Student: The target is the starter acyltransferase (SAT) domain of the non-reducing polyketide synthase pks12 from Talaromyces marneffei.

Target sequence: TDTMSGMISLPLLTIMQIVQYFQYLETREITHSQFVEEIRIGGAQGYCGGLLPAAAIAASRNEDEVVHNAGIALRLALAIGAYAELGDDENIPGPTTVVLRTKYSGQAEEIVSKFPGTYISAITDPETISIVGPVNVVEELRAYAEGQGIKATKLHLRGKVH

Starting minibinder: QTLKEYRPKSGGPYSPVNVTYKLLYEDKDFWKNFFRGFDDAMSDEDFQEFKDELVERFDELLEDFGPDKEENRIIFSLFLDDLKN

Co-folded model of the target and the binder:
Amino acid sequence: TDTMSGMISLPLLTIMQIVQYFQYLETREITHSQFVEEIRIGGAQGYCGGLLPAAAIAASRNEDEVVHNAGIALRLALAIGAYAELGDDENIPGPTTVVLRTKYSGQAEEIVSKFPGTYISAITDPETISIVGPVNVVEELRAYAEGQGIKATKLHLRGKVH
Amino acid sequence: QTLKEYRPKSGGPYSPVNVTYKLLYEDKDFWKNFFRGFDDAMSDEDFQEFKDELVERFDELLEDFGPDKEENRIIFSLFLDDLKN
């Protein structure tokens, strides 16, 4: 329940998931490029556990780029964790979720990079992305997205959002 | 010995050990700045507790690293030492 443990868990999980991805490639005896090609052919099932590692993998053309983009994902994970822990007022409602109907790959990542404290919590399909964060930041994010012509639907949740 | 000077002993260039090393080393300056901010914002006792919790969390995750967990523990220890510098 320590505030600091929440900040550290997301970056450490990001490291673990990237390591597990490379173990998967090794077990399958395929390269990253071959894995991406399998997905493009439309036969590969989605297996992304964490959104930040999945985004790093999806944005990369080869293994060196996966490591580089995973480093960027670590920076985002630390920023998300730090901003989530800044809200210590017990009267403030829990994190709020908005669902974006994105127009192109990577658009959700671009948006969350502009709003510290937000992160992608779910990818329902390539064009339907859930973003979580503090209420006030998510409201700003939603307004920004709609100004860009992106449909942004706020979910009405009464409990903690994961 | 520092994290920069360490050469992982196990596996190929994208083994669990090498990936962990690359991820921690490539972002070292970011990690240093991040943790320095915490050091400035909290008492020495609270900061030490923070470091102890970081080690505990990493040890929990190491259970999923299989046969490479001991070398990954060494890499993480070097990482923490580099953050102090």
């Amino acid at each position: 329940t320590d505030t600091m443990s929440g900040m550290i868990s997301l970056p450490l999980l990001t490291i673990m998931q990237i390591v597990q991805y490379f173990q998967y490639l090794e077990t399958r005896e395929i390269t990253h490029s071959q894995f991406v090609e399998e997905i493009r052919i439309g036969g590969a099932q989605g297996y992304c556990g964490g959104l930040l590692p999945a985004a790093a993998i999806a944005a990369s053309r080869n293994e060196d780029e996966v490591v580089h983009n995973a480093g960027i994902a670590l920076r985002l994970a630390l920023a998300i964790g730090a901003y989530a822990e800044l809200g210590d007022d017990e009267n403030i409602p829990g994190p709020t979720t908005v669902v974006l109907r994105t127009k192109y790959s990577g658009q959700a990542e671009e948006i969350v990079s502009k709003f510290p404290g937000t992160y992608i919590s779910a990818i329902t399909d390539p064009e339907t992305i859930s973003i979580v964060g503090p209420v006030n930041v998510v409201e700003e994010l939603r307004a920004y997205a709609e100004g860009q012509g992106i449909k942004a639907t706020k979910l009405h949740l009464r409990g903690k959002v994961h | 010995q520092t994290l920069k000077e360490y050469r992982p002993k196990s596996g190929g260039p994208y083994s669990p050990v090498n990936v962990t090393y690359k991820l921690l080393y490539e972002d070292k300056d970011f990690w240093k700045n991040f943790f320095r901010g915490f050091d400035d914002a909290m008492s020495d006792e609270d900061f030490q507790e923070f470091k102890d919790e970081l080690v505990e969390r990493f040890d929990e995750l190491l259970e999923d690293f299989g046969p490479d967990k001991e070398e990954n523990r060494i890499i993480f220890s070097l990482f923490l030492d580099d953050l102090k510098n």

Tutor: Every structure and outcome here comes from computation rather than laboratory measurement.

Student: The first round is W31->F + R57->I, in binder helices 1 and 2. Any binding penalty?

Tutor: Yes, a predicted penalty. Neither the start nor this variant has a reliable placement on the target, so contacts can't explain it.

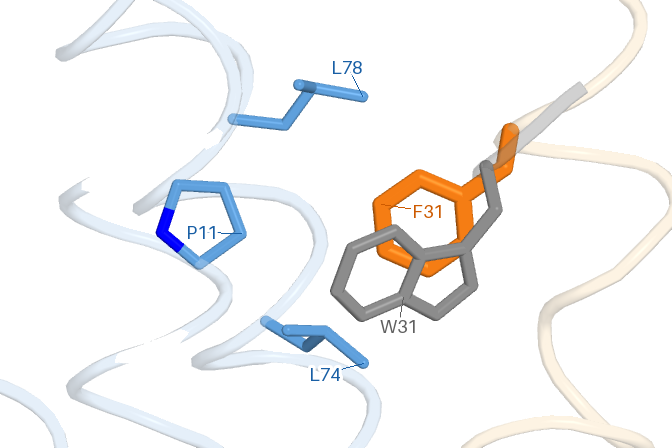
W31->F near target P11, L74 and L78, with the old side chain gray, the new one orange and target residues blue. Throughout, dashed lines are the polar contacts of just the one model drawn; only those that persist from model to model count as bonds in the text.

Student: What verdict would you give F35->D + R57->T, in the same two helices?

Tutor: Unfavourable; predicted binding goes down. The placement stays uncertain, and either swap could be responsible.

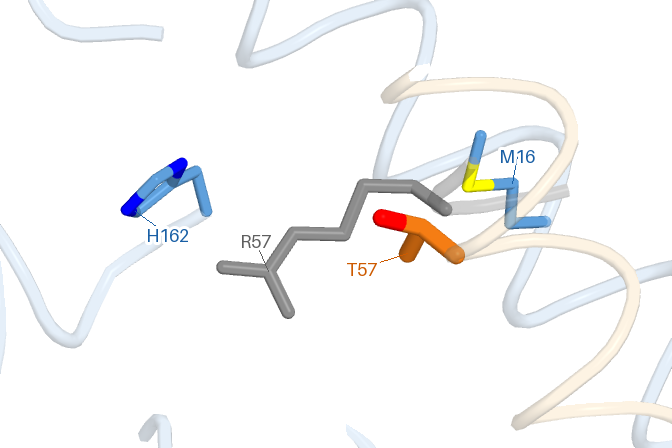
R57->T near target M16 and H162.

Student: Is Y14->N + L61->V, in a loop and helix 2, favourable or unfavourable?

Tutor: Unfavourable, as modelled. Both swaps remove hydrophobic surface, but there is no dependable pose to show whether that matters.

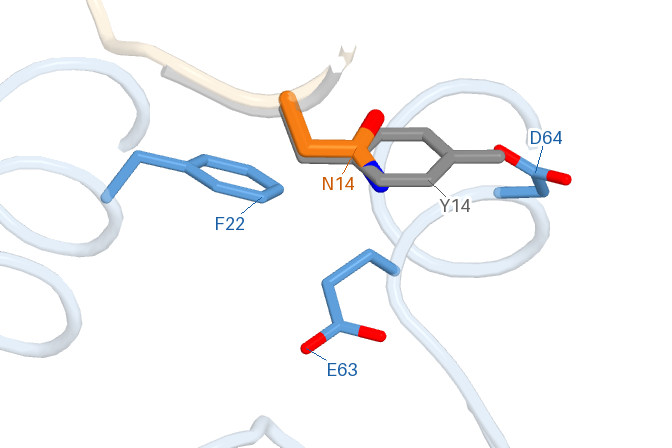
Y14->N beside target F22, E63 and D64.

Student: Verdict on Y14->M + D27->S, which also removes a charge from helix 1?

Tutor: Neutral in the prediction, with the pose still unresolved.

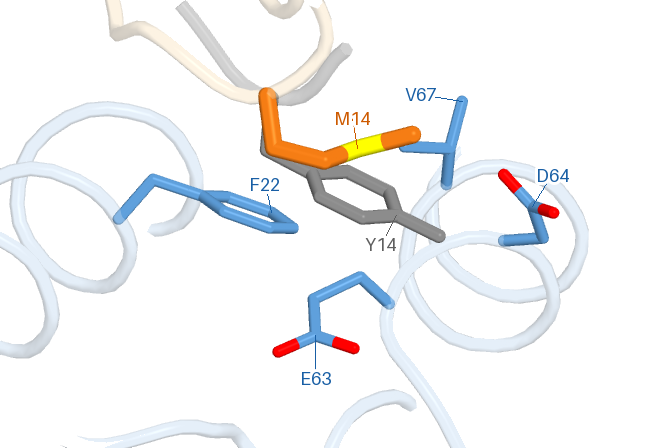
Y14->M with target F22, E63, D64 and V67.

Student: Does F30->D + L54->M, in helices 1 and 2, raise binding?

Tutor: It doesn't; computed binding is about flat, and no clear pose emerges.

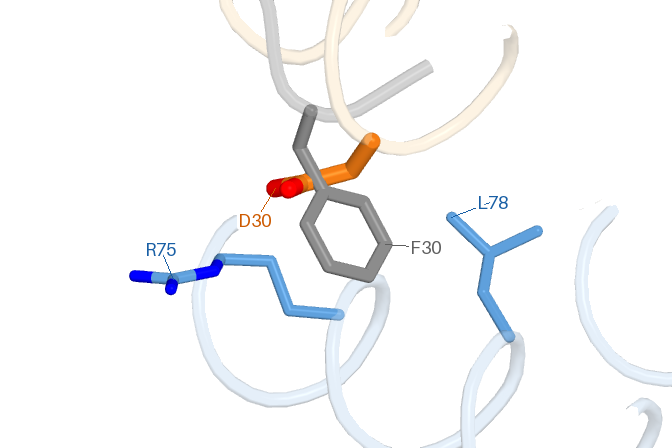
F30->D beside target R75 and L78.

Student: Is Y14->F alone affinity-enhancing, affinity-reducing or neutral?

Tutor: Predicted neutral. Dropping the hydroxyl doesn't settle the pose, and the start remains the current lead.

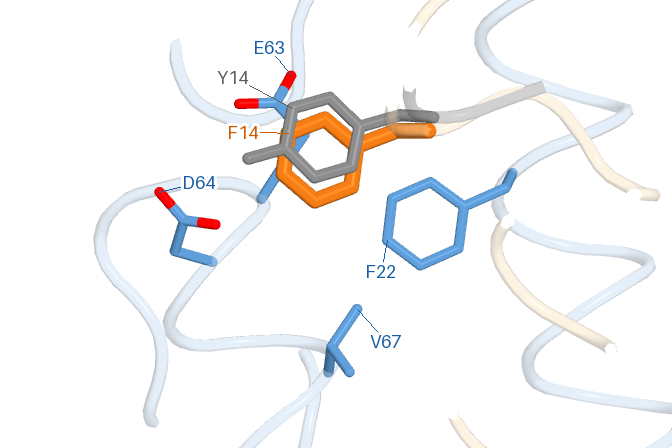
Y14->F near target F22, E63, D64 and V67.

Student: Any penalty from Y14->F + D27->E, where neither old residue has contacts we can trust?

Tutor: None; it's a large predicted bonus, and this becomes the current lead. The binder now has a defined pose. Its F14 rests against target F22, E63, D64 and V67, while its E27 lies along target G71, L74 and R75, forming a salt bridge with that arginine. Since Y14->F alone is neutral, D27->E makes the difference, though it may need F14 alongside. Glutamate's extra methylene probably lets the charge reach R75.

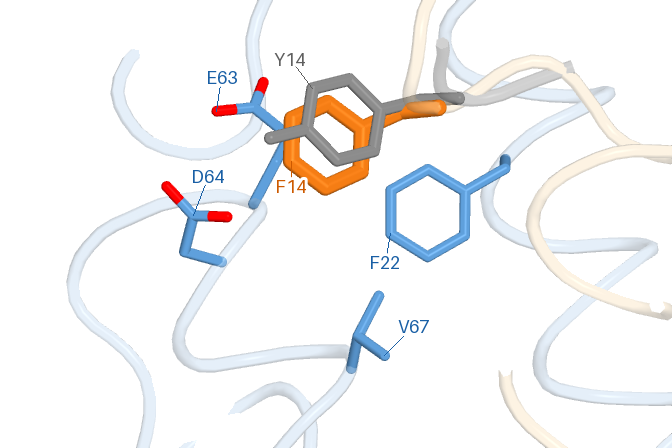
Y14->F among target F22, E63, D64 and V67.

Student: What verdict would you give L54->Q + P67->L?

Tutor: Binder L54 touches target I8 and L12, while P67, in a loop, has no consistent partner. The verdict is favourable; predicted binding goes up, and both swaps join the current lead. The pose shifts, with Q54 hydrogen-bonding to target S5 and still touching I8, and L67 meeting target M16, V19, Q20 and Q23. The polar bond, leucine's added packing, or both could explain the gain.

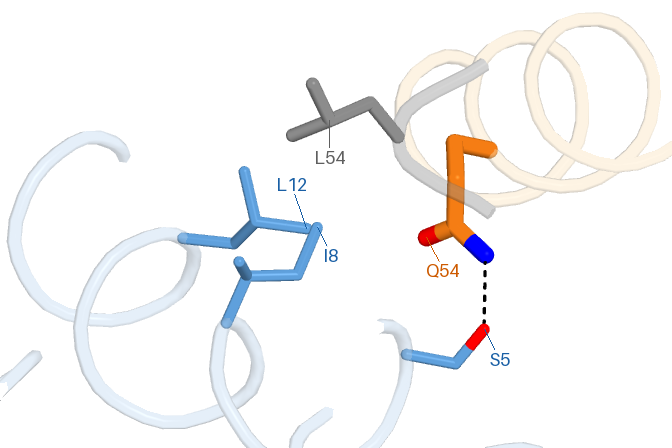
L54->Q with target S5, I8 and L12.

Student: Binder F30 touches target R75 and L78, and F50, in helix 2, touches target M4. Is F30->W + F50->Y favourable or unfavourable?

Tutor: Neither; the prediction looks neutral, so neither is kept. In a shifted pose, W30 retains only target R75, and Y50 still meets M4. Bulkier, more polar aromatics seem to add nothing here.

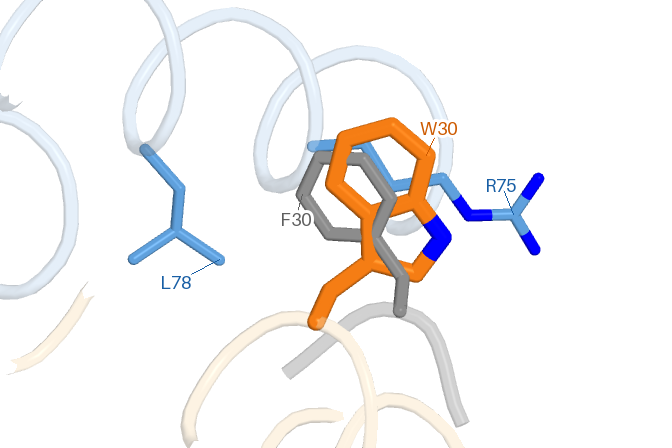
F30->W beside target R75 and L78.

Student: In helix 1, binder F34 sits against target M7, L78 and A82. Verdict on F34->L?

Tutor: Detrimental to predicted binding. Of those partners, leucine keeps only L78, and binder Q54 loses its hydrogen bond to target S5. The ring probably spans a hydrophobic patch too wide for leucine.

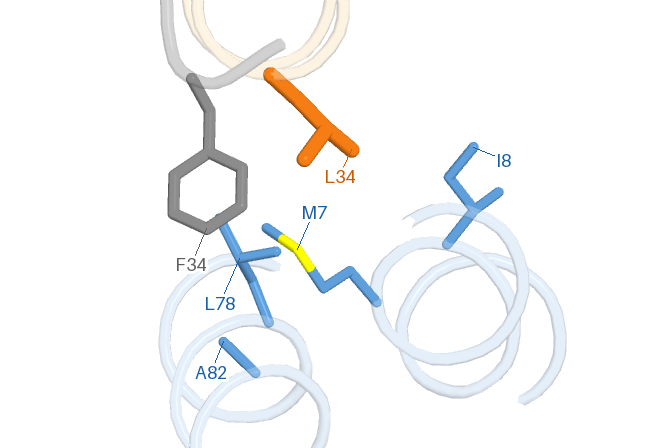
F34->L with target M7, I8, L78 and A82.

Student: Back to binder F30, against target R75 and L78. Does F30->D alone raise binding?

Tutor: It doesn't; modelled binding is about flat, and the current lead stands. Aspartate touches target R75 without a salt bridge and loses L78. Binder F34 picks up target I8, P11 and G81, which may compensate.

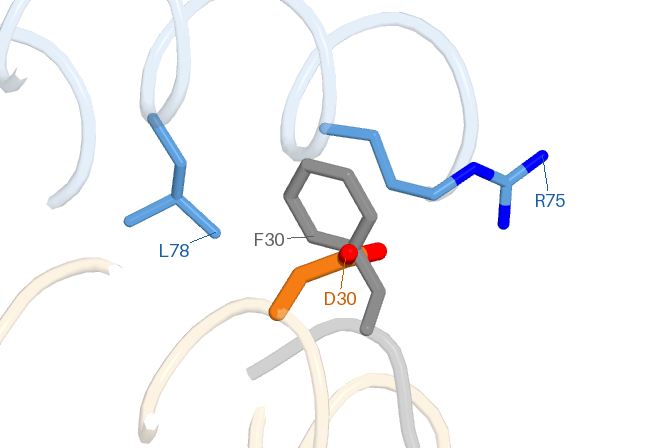
F30->D near target R75 and L78.

Student: Binder W31 lies against target P11, I15 and L78. How would you classify W31->R for affinity?

Tutor: Predicted neutral, so it isn't kept. Arginine finds no lasting contact, the pose shifts, and binder D29 replaces E27 in the salt bridge to target R75. Binder F30 moves onto target P11 and L74, perhaps covering for the missing tryptophan.

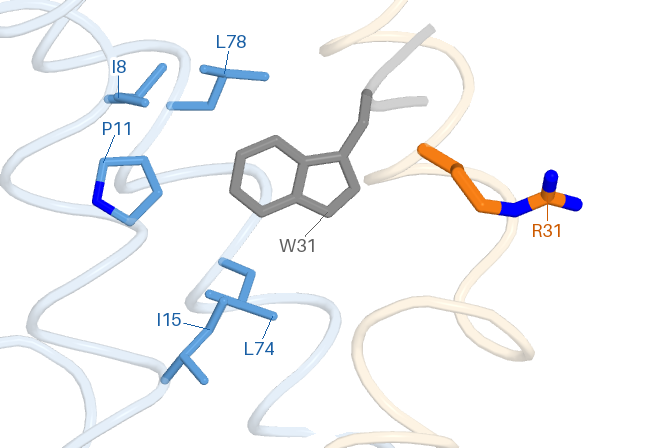
W31->R with target I8, P11, I15, L74 and L78.

Student: Any penalty from W31->F, replacing that same tryptophan on its hydrophobic patch?

Tutor: None; it's a predicted bonus, and it enters the current lead. F31 keeps target P11 and L78 and trades I15 for L74, while binder F38 gains target T3. The smaller ring may fit more comfortably. The first round's loss could therefore reflect R57->I or the different background.

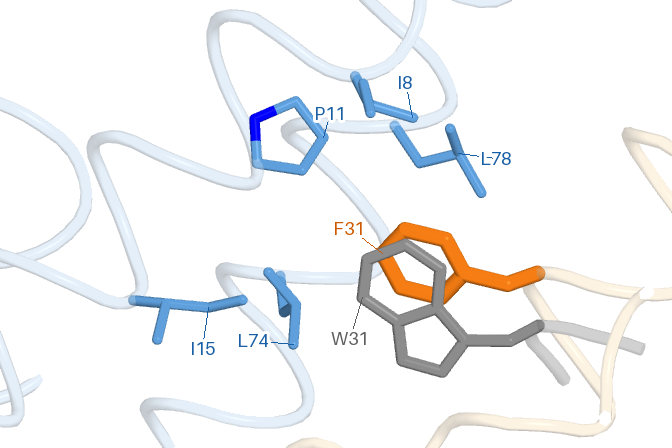
W31->F among target I8, P11, I15, L74 and L78.

Student: What verdict would you give L62->I + F65->V, in helix 2?

Tutor: Binder L62 touches target M16, and F65 covers target L13, M16, Q17 and Q20, with a backbone hydrogen bond to Q20. The pair is unfavourable; expected binding goes down. I62 keeps M16, but V65 only touches Q20, without the bond. Losing the ring's broad coverage is a likely cause, though the swaps aren't tested separately.

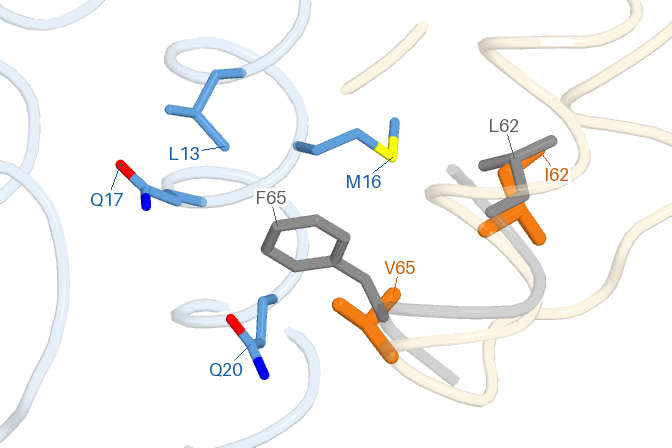
L62->I + F65->V near target L13, M16, Q17 and Q20.

Student: Binder F30 still rests on target R75 and L78. Is F30->E favourable or unfavourable?

Tutor: Unfavourable, by prediction. Glutamate keeps both neighbours but forms no salt bridge, and elsewhere binder Q54 and R57 lose target I8 and L12, respectively. The local contacts don't explain why aspartate is tolerated and glutamate isn't, and the two rounds also differ at binder position 31.

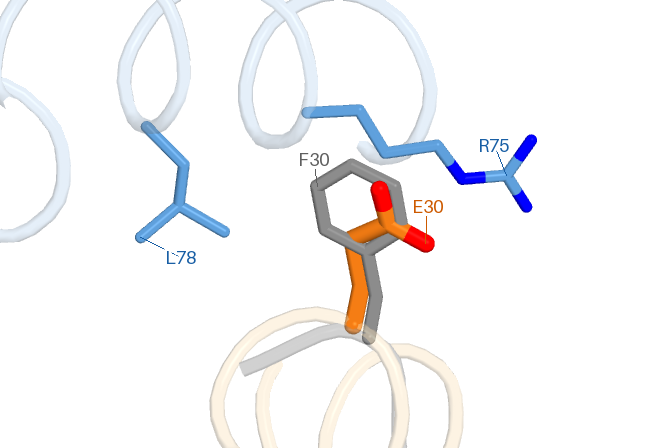
F30->E beside target R75 and L78.

Student: Binder F38, in helix 1, touches target T3 and M4, and L67 touches target M16, V19, Q20 and Q23. Verdict on F38->Y + L67->Q?

Tutor: Detrimental, as computed. Y38 trades target M4 for M7. Q67 keeps target V19 and hydrogen-bonds to Q23, but loses M16 and Q20. Added polarity may suit these methionine surfaces poorly, though neither swap can be blamed alone.

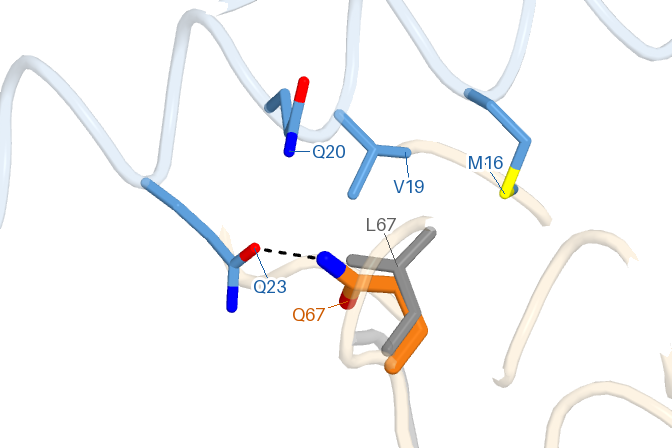
L67->Q with target M16, V19, Q20 and Q23.

Student: Which design is best overall?

Tutor: The one carrying Y14->F + D27->E + W31->F + L54->Q + P67->L. Its predicted binding is far better than the start's, and its interface is modelled with confidence.

Final sequence: QTLKEYRPKSGGPFSPVNVTYKLLYEEKDFFKNFFRGFDDAMSDEDFQEFKDEQVERFDELLEDFGLDKEENRIIFSLFLDDLKN

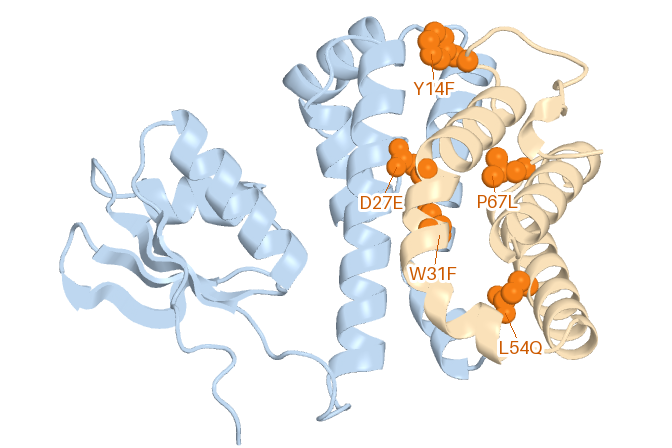
The whole final complex, with the target pale blue, the binder pale orange and side chains that differ from the start as orange spheres.

Student: So what does this target want from a binder?

Tutor: The predictions favour broad hydrophobic coverage of its helices, with a few well-placed polar partners. On binder helix 1, that means phenylalanines at 31 and 34 around target L78, and glutamate at 27 to reach target R75. Helix 2 offers F58, L61, L62 and F65 to the stretch from target L12 to Q20, while binder Q54 and R57 hydrogen-bond to target S5 and S9, respectively. In the loops, F14 covers target F22 and V67, and L67 covers target M16 and V19. Support for the choices in helix 2 and the loops comes only from contacts and paired swaps.

The predictions argue against leucine at binder position 34 and glutamate at 30 and, less certainly, against shrinking F65, replacing R57, or making 38 and 67 more polar. They also favour placing charge precisely: an acid near target R75 helps as glutamate at binder position 27, but brings no gain at 30.